# Tuning a minibinder against the signal recognition particle 9 kDa protein

The starting design is an 81-residue minibinder that lays its third strand alongside a strand of its target, the signal recognition particle 9 kDa protein from Pancrustacea.

Target sequence: MTFVPNWEEFEKAAEMLYLQDPINTRYSVKYSHSKGAFNVKITDNKKCLQYKTEVQQDVRKIDKFMSNLLRHMASNDN

Starting binder: EKKYRIESANEYEFGSNPVAVVKLRADDGDVVVVLFNPKAKKKEEDLKEVLKDFGEDPPIVFLPPPPKFPKGKGKPTFNFQ

Predicted structure:
Amino acid sequence: MTFVPNWEEFEKAAEMLYLQDPINTRYSVKYSHSKGAFNVKITDNKKCLQYKTEVQQDVRKIDKFMSNLLRHMASNDN
Amino acid sequence: EKKYRIESANEYEFGSNPVAVVKLRADDGDVVVVLFNPKAKKKEEDLKEVLKDFGEDPPIVFLPPPPKFPKGKGKPTFNFQ
């Protein structure tokens, strides 16, 4: 499991991981109300990348990233 | 130990393959949203593995039988409230 402290680096690394195994890659986001924190993870069951933030406004970039990944997942070499 | 329930689960069509978007809600109010290809693995096993990825092994309450998720319309929403 690897923490990537920079969002832009996490975003690029996550795309690379997805492209290597698109069918088996899953994305998850946990929001903890008690901590006000987001944990963003992507894994293909071999590697796991993680990004954490306690900034509520970051939900916007997380939503946008998840929407873009959803398009890639659905398009899977259309 | 806290329990998660499926608060929403939909399959979306963007191109030729479905993508599942599942929102899990814990008893303490925590939210987990999962995006995955529903054809790749059994849906229940994928959800349990997601929670284990966060260091948790709680039960997930399935309200209906484990059927196909209903199709979502428009763009998916990721509300964490």

Binder V31, V33 and L35 pair backbone to backbone with target Y31, V29 and Y27. Binder V19, V21 and F78 rest against a target helix, while the binder's own helix brings E49, D53 and F54 onto the target's sheet. All structures and binding outcomes here come from computation, not measurement.

Each candidate mutates the baseline, the best design so far, and its mutations carry forward only if predicted binding improves. Residues belong to the binder unless marked as the target's.

## 1. V31A/L35V/F54V

V31 and L35 pair with the target strand, L35 also touching target Y27, L70 and M73. F54 covers target S28, V29, K30, N39 and K41. Is shrinking all three an upgrade or a downgrade?

Result: Neither; a predicted sideways move. Strand pairing survives and A31 settles against target Y31, but V35 loses target L70, and V54 has only a backbone hydrogen bond to target K41. The intact pairing may cushion the lost packing.

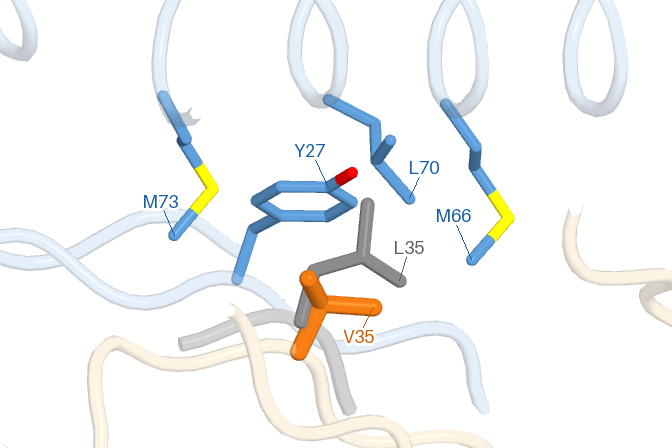
L35V beside target Y27, M66, L70 and M73, with the old side chain gray, the new one orange and target residues blue. Throughout, dashed lines are the polar contacts of just the one model drawn; some don't hold up in repeat predictions, and the text doesn't count them.

## 2. F14H/N37D/V50E

Loop residue F14 leans on target L70 and A74, strand residue N37 grazes target I23, and helix residue V50 meets target S28. Would you call this candidate a gain or a loss?

Result: Seemingly neither; a computed wash. E50 forms salt bridges with target R26 and K41, and D37 meets target I23. However, H14 makes little contact and D53 switches its bridge from target R26 to K41, so gains and losses may cancel.

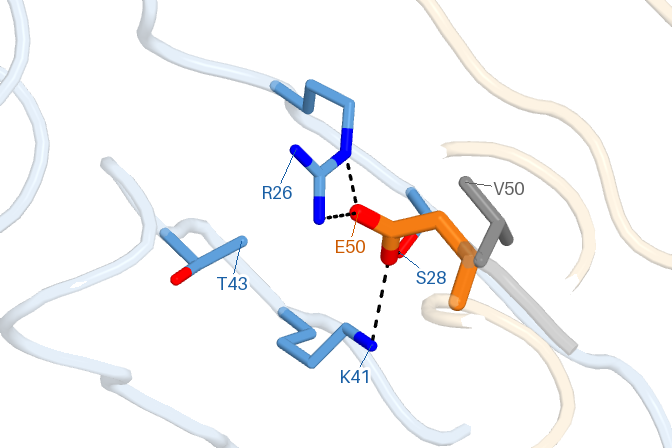
V50E with target R26, S28, K41 and T43.

## 3. F14E/V33I

F14 lies against target L70 and A74, while V33 pairs with target V29 and touches target M66. Is this variant a stronger binder?

Result: No, it is predicted to bind about as well. E14 retains target A74, and I33 keeps its backbone pairing but loses target M66. The missing hydrophobic contacts seem dispensable here.

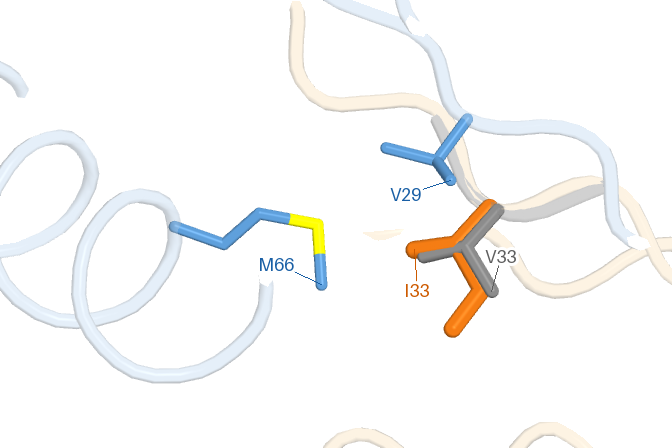
V33I with target V29 and M66.

## 4. D30W/A40V

On the third strand, D30 touches target K30 and S32 and hydrogen-bonds to the backbone of target H33. Loop residue A40 skims target I23. What is the effect on binding?

Result: Neutral, as modelled. W30 spreads over target K30, Y31 and S32 but gives up the hydrogen bond, and V40 reaches target I23. Added packing may simply replace lost polar contacts.

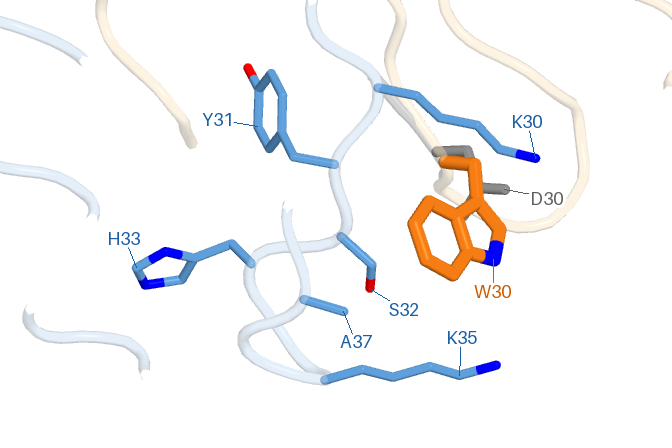
D30W near target K30, Y31, S32 and H33.

## 5. P59N

P59 sits in a loop with no lasting target contact. Is P59N worth pursuing?

Result: Not for binding, which is predicted to be unchanged. N59 also stays clear of the target, probably explaining why losing the rigid proline matters little.

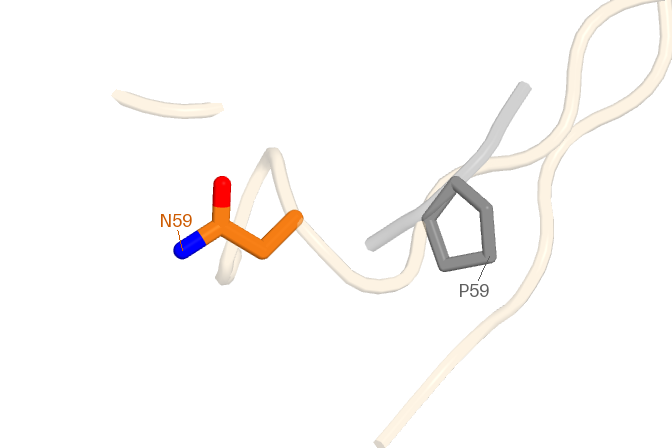
P59N, with the old binder overlaid on the new pose and no target residue near enough to draw.

## 6. V31I/F80L

V31 pairs with target Y31, and F80, in the tail, nestles among target V29, Y31, F38 and V59. Is this an upgrade or a downgrade?

Result: Neither; the prediction moves sideways. I31 preserves the pairing. L80 trades target Y31 for target M66, while Q81 moves against target Y31, F38 and V59. This hydrophobic patch apparently accepts a nonaromatic partner.

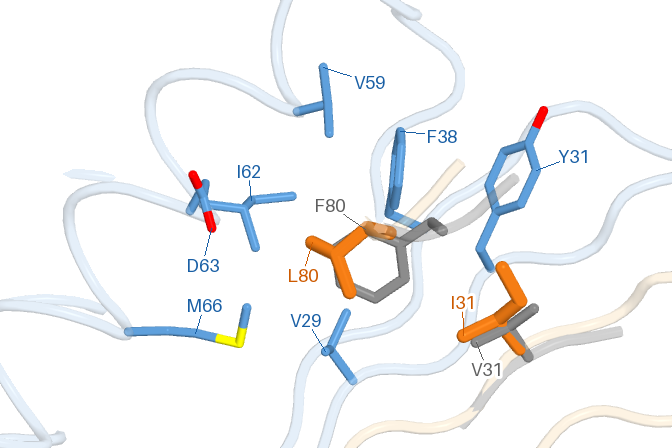
F80L and V31I among target V29, Y31, F38, V59 and M66.

## 7. F78V

F78, also in the tail, rests on D63 and M66 of the target helix. In your view, is valine a gain or a loss?

Result: Seemingly a wash in predicted binding. The shorter V78 scarcely reaches either residue, suggesting that the ring's contacts contribute little.

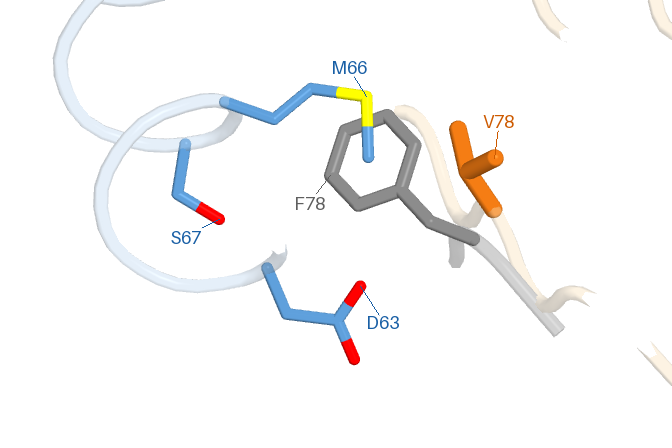
F78V beside target D63, M66 and S67.

## 8. P59A/L63E/P64V

None of these loop residues holds a steady contact with the target. Is the variant a stronger binder?

Result: No, it is expected to bind about as well. The replacements make no lasting contacts either, so this loop appears to have little say in binding.

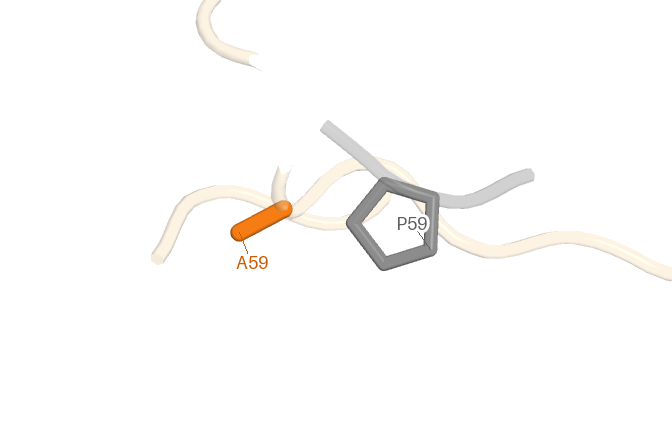
P59A, with the old binder superimposed on the new pose and no target residue within drawing range.

## 9. D30N

D30 lies against target K30 and S32 and bonds to the backbone of target H33. What does removing its charge do to binding?

Result: Neutral, by prediction. N30 leaves target K30 but keeps the other interactions. An amide can hydrogen-bond too, so the negative charge seems unnecessary.

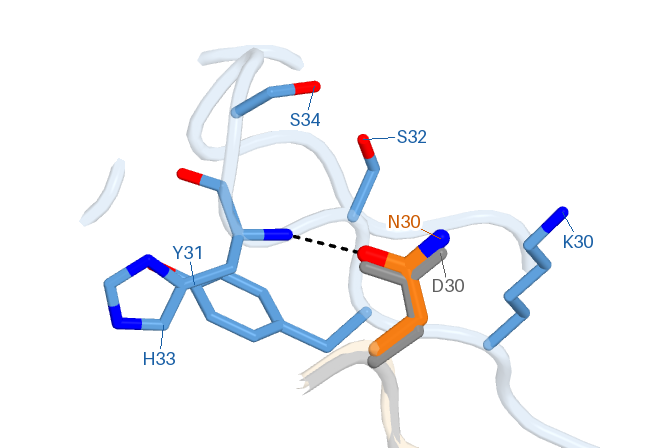
D30N with target K30, S32 and H33.

## 10. G15K/P38N/E49Q

In the loops, G15 brushes target A74 and P38 has no steady partner. On the helix, E49 forms a salt bridge with target R26. Is this candidate worth pursuing?

Result: Yes, it is predicted to bind better and becomes the baseline. K15 reaches target D77, Q49 rests against target R26 without the bridge, and N38 stays off the interface. Elsewhere, Y12 gains target L70 and F80 gains target M66. A long, positive side chain near an aspartate is a plausible benefit, but the three mutations are not tested separately.

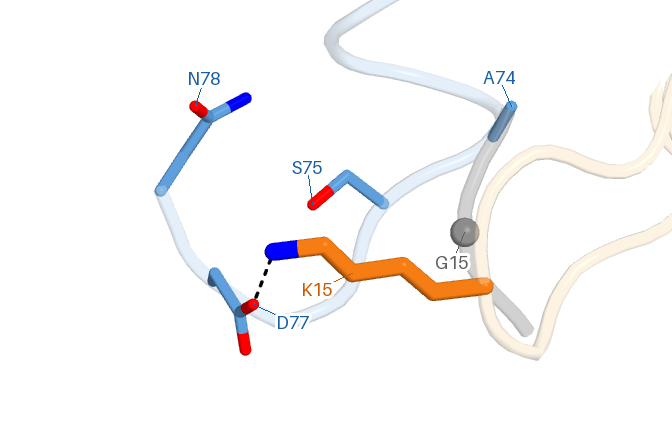
G15K near target A74, S75, D77 and N78.

## 11. F78H

In the new baseline, F78 touches target D63, M66 and S67. Is a smaller, more polar ring an upgrade or a downgrade?

Result: Neither; a computed sideways move. H78 retains only target M66. As with valine, reduced packing here seems to cost little.

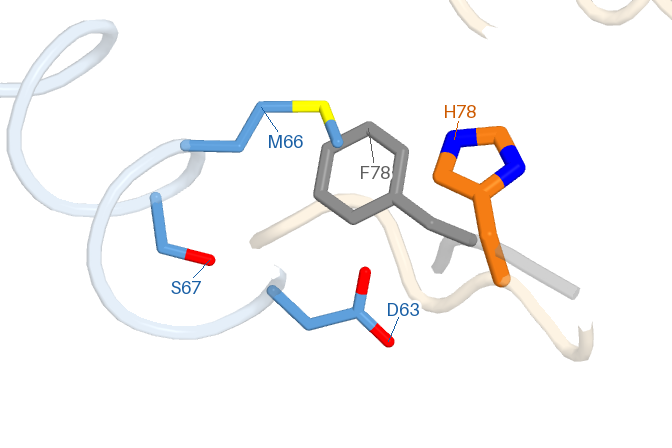
F78H beside target D63, M66 and S67.

## 12. V32I

V32, on the pairing strand, lies against target K30. Would you judge V32I a gain or a loss?

Result: Seemingly a gain in predicted binding, and I32 joins the baseline. Its partner is still target K30. The extra carbon may cover the lysine's hydrocarbon stem more fully, though no new contact explains the improvement.

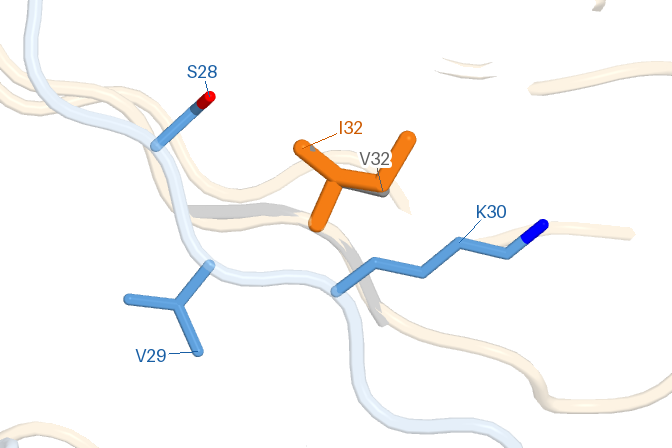
V32I with target S28, V29 and K30.

## 13. K15Y/L35I/F54D

K15 now forms a salt bridge with target D77. L35 sits among target Y27, M66, L69, L70 and M73, and F54 covers target S28, K30, N39 and K41. Is this variant a stronger binder?

Result: No, it is predicted to be far weaker. Y15 touches target S75 instead of making the bridge, I35 loses target L69, and D54 exchanges broad packing for a salt bridge with target K41. F14 also loses its backbone bond to target A74. Weakening several patches at once may be the cause, but no single mutation can be blamed.

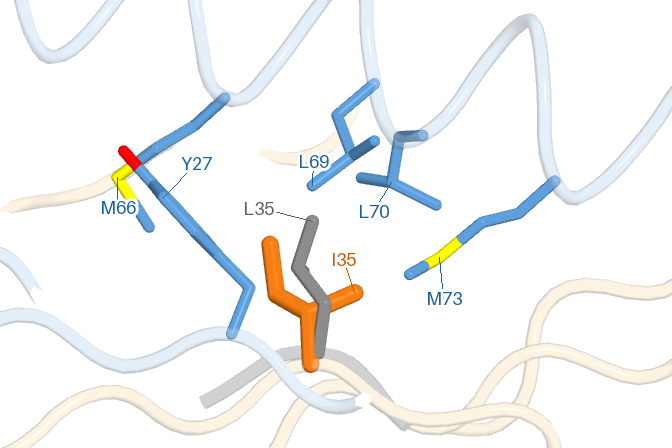
L35I among target Y27, M66, L69, L70 and M73.

## 14. D53E/F54L/F78I

D53 has a salt bridge with target R26 and a backbone hydrogen bond to target K41. F54 lies across the target's sheet, and F78 against its helix. What is the effect?

Result: Negative, as modelled. E53 keeps the bridge but loses the hydrogen bond, and L54 shifts onto target R26, Y27, K41, I42 and T43. I78 stays by target D63 and M66, while L35 loses target M73. Since earlier candidates tolerate smaller residues at 54 and 78, a repositioned binder helix may matter more than the missing rings.

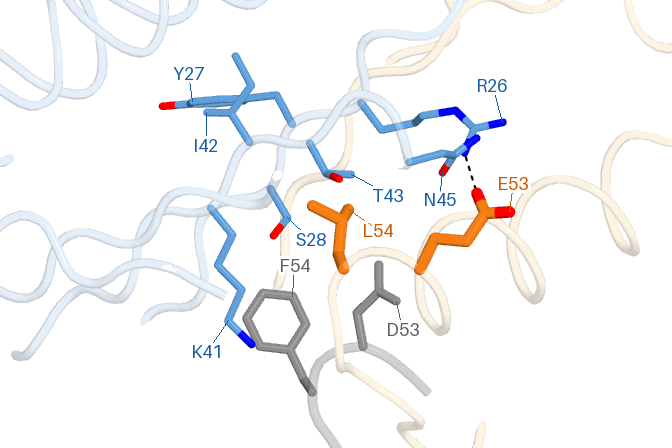
F54L and D53E near target R26, Y27, K41 and T43, with the old binder overlaid on the new pose.

## 15. K15H/V34F/D53A

K15 and D53 form salt bridges with target D77 and R26 respectively, and V34, on the pairing strand, touches target S28. Is this candidate worth pursuing?

Result: No, its predicted binding is far worse. H15 and A53 hardly reach the target, so both bridges vanish. F34 still meets target S28, but F54 slips off target K30 and N39. Lost charge pairing and crowding by the new ring could each contribute.

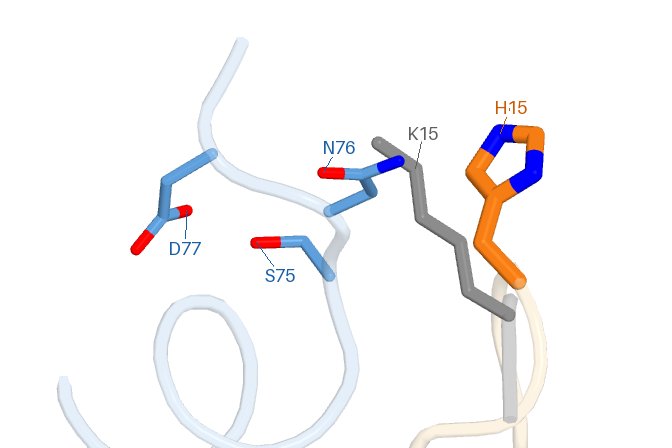
K15H near target S75, N76 and D77.

## 16. V34T/K75P

V34 rests against target S28, while loop residue K75 has no stable target contact. Is this an upgrade or a downgrade?

Result: A predicted upgrade, and both mutations enter the baseline. T34 keeps the packing and adds hydrogen bonds to target S28 and the backbone of target Y27. Threonine offers valine's shape with a hydroxyl, which probably suits this polar spot. P75 stays off the target but might stiffen its loop, so the credit cannot be divided.

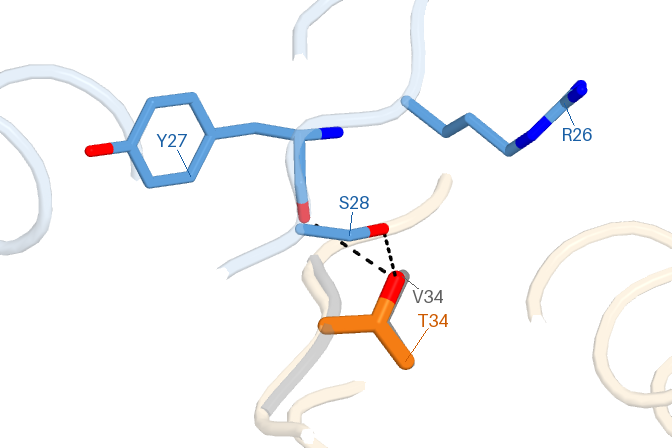
V34T with target R26, Y27 and S28.

## 17. Y4W/V33I

Y4, on the first strand, just grazes target K30. V33 pairs with target V29 and touches target M66. Is this variant a stronger binder?

Result: No, its computed binding is about the same. W4 settles on target K30 and I33 keeps both contacts, but K15 loses target A74 and S75, and L35 loses target L69. The added bulk may merely redistribute contact.

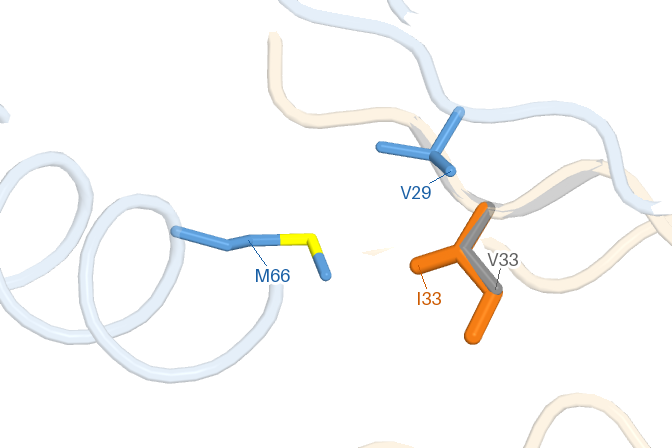
V33I beside target V29 and M66.

## The resulting design and the target's preferences

Candidate 16 is the best overall. It carries G15K/V32I/V34T/P38N/E49Q/K75P, has a confidently modelled interface, and is predicted to bind far better than the start.

Final binder: EKKYRIESANEYEFKSNPVAVVKLRADDGDVIVTLFNNKAKKKEEDLKQVLKDFGEDPPIVFLPPPPKFPKGKGPPTFNFQ

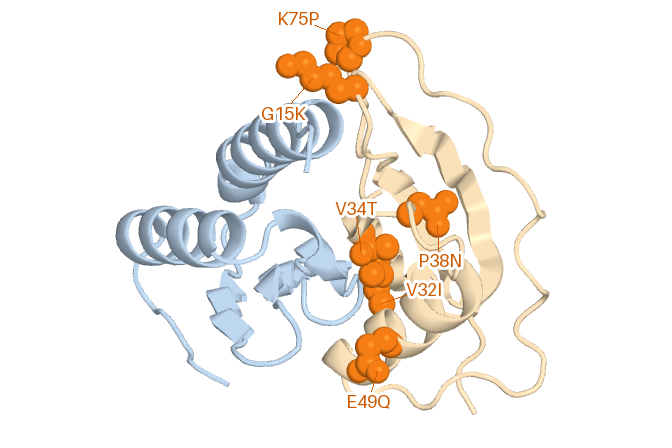
The whole final complex, with the target pale blue, the binder pale orange and side chains that differ from the start as orange spheres.

The predictions favor a binder strand whose positions 31, 33 and 35 pair with target Y31, V29 and Y27, with hydrophobic V19, V21 and L35 against the target helix. Along that strand, they favor isoleucine at 32 against target K30, the only improvement traced to a single mutation, and probably a small hydroxyl-bearing side chain at 34 beside target S28.

Around this core, the favored design has lysine at 15 near target D77, aspartate at 53 facing target R26, and phenylalanine at 54 across the sheet, although valine there is tolerated in one combination. N38, Q49 and P75 arrive in improved candidates, but their individual worth is unknown. Positions 14, 30, 78 and 80 accept the substitutions tried, and mutating 59, 63 and 64 brings no predicted benefit.

The predictions disfavor combinations that disturb 53 or 54 along with other interface positions, most sharply those that also remove K15 and alter 34 or 35. Extra bulk or extra contacts alone do not reliably improve predicted binding.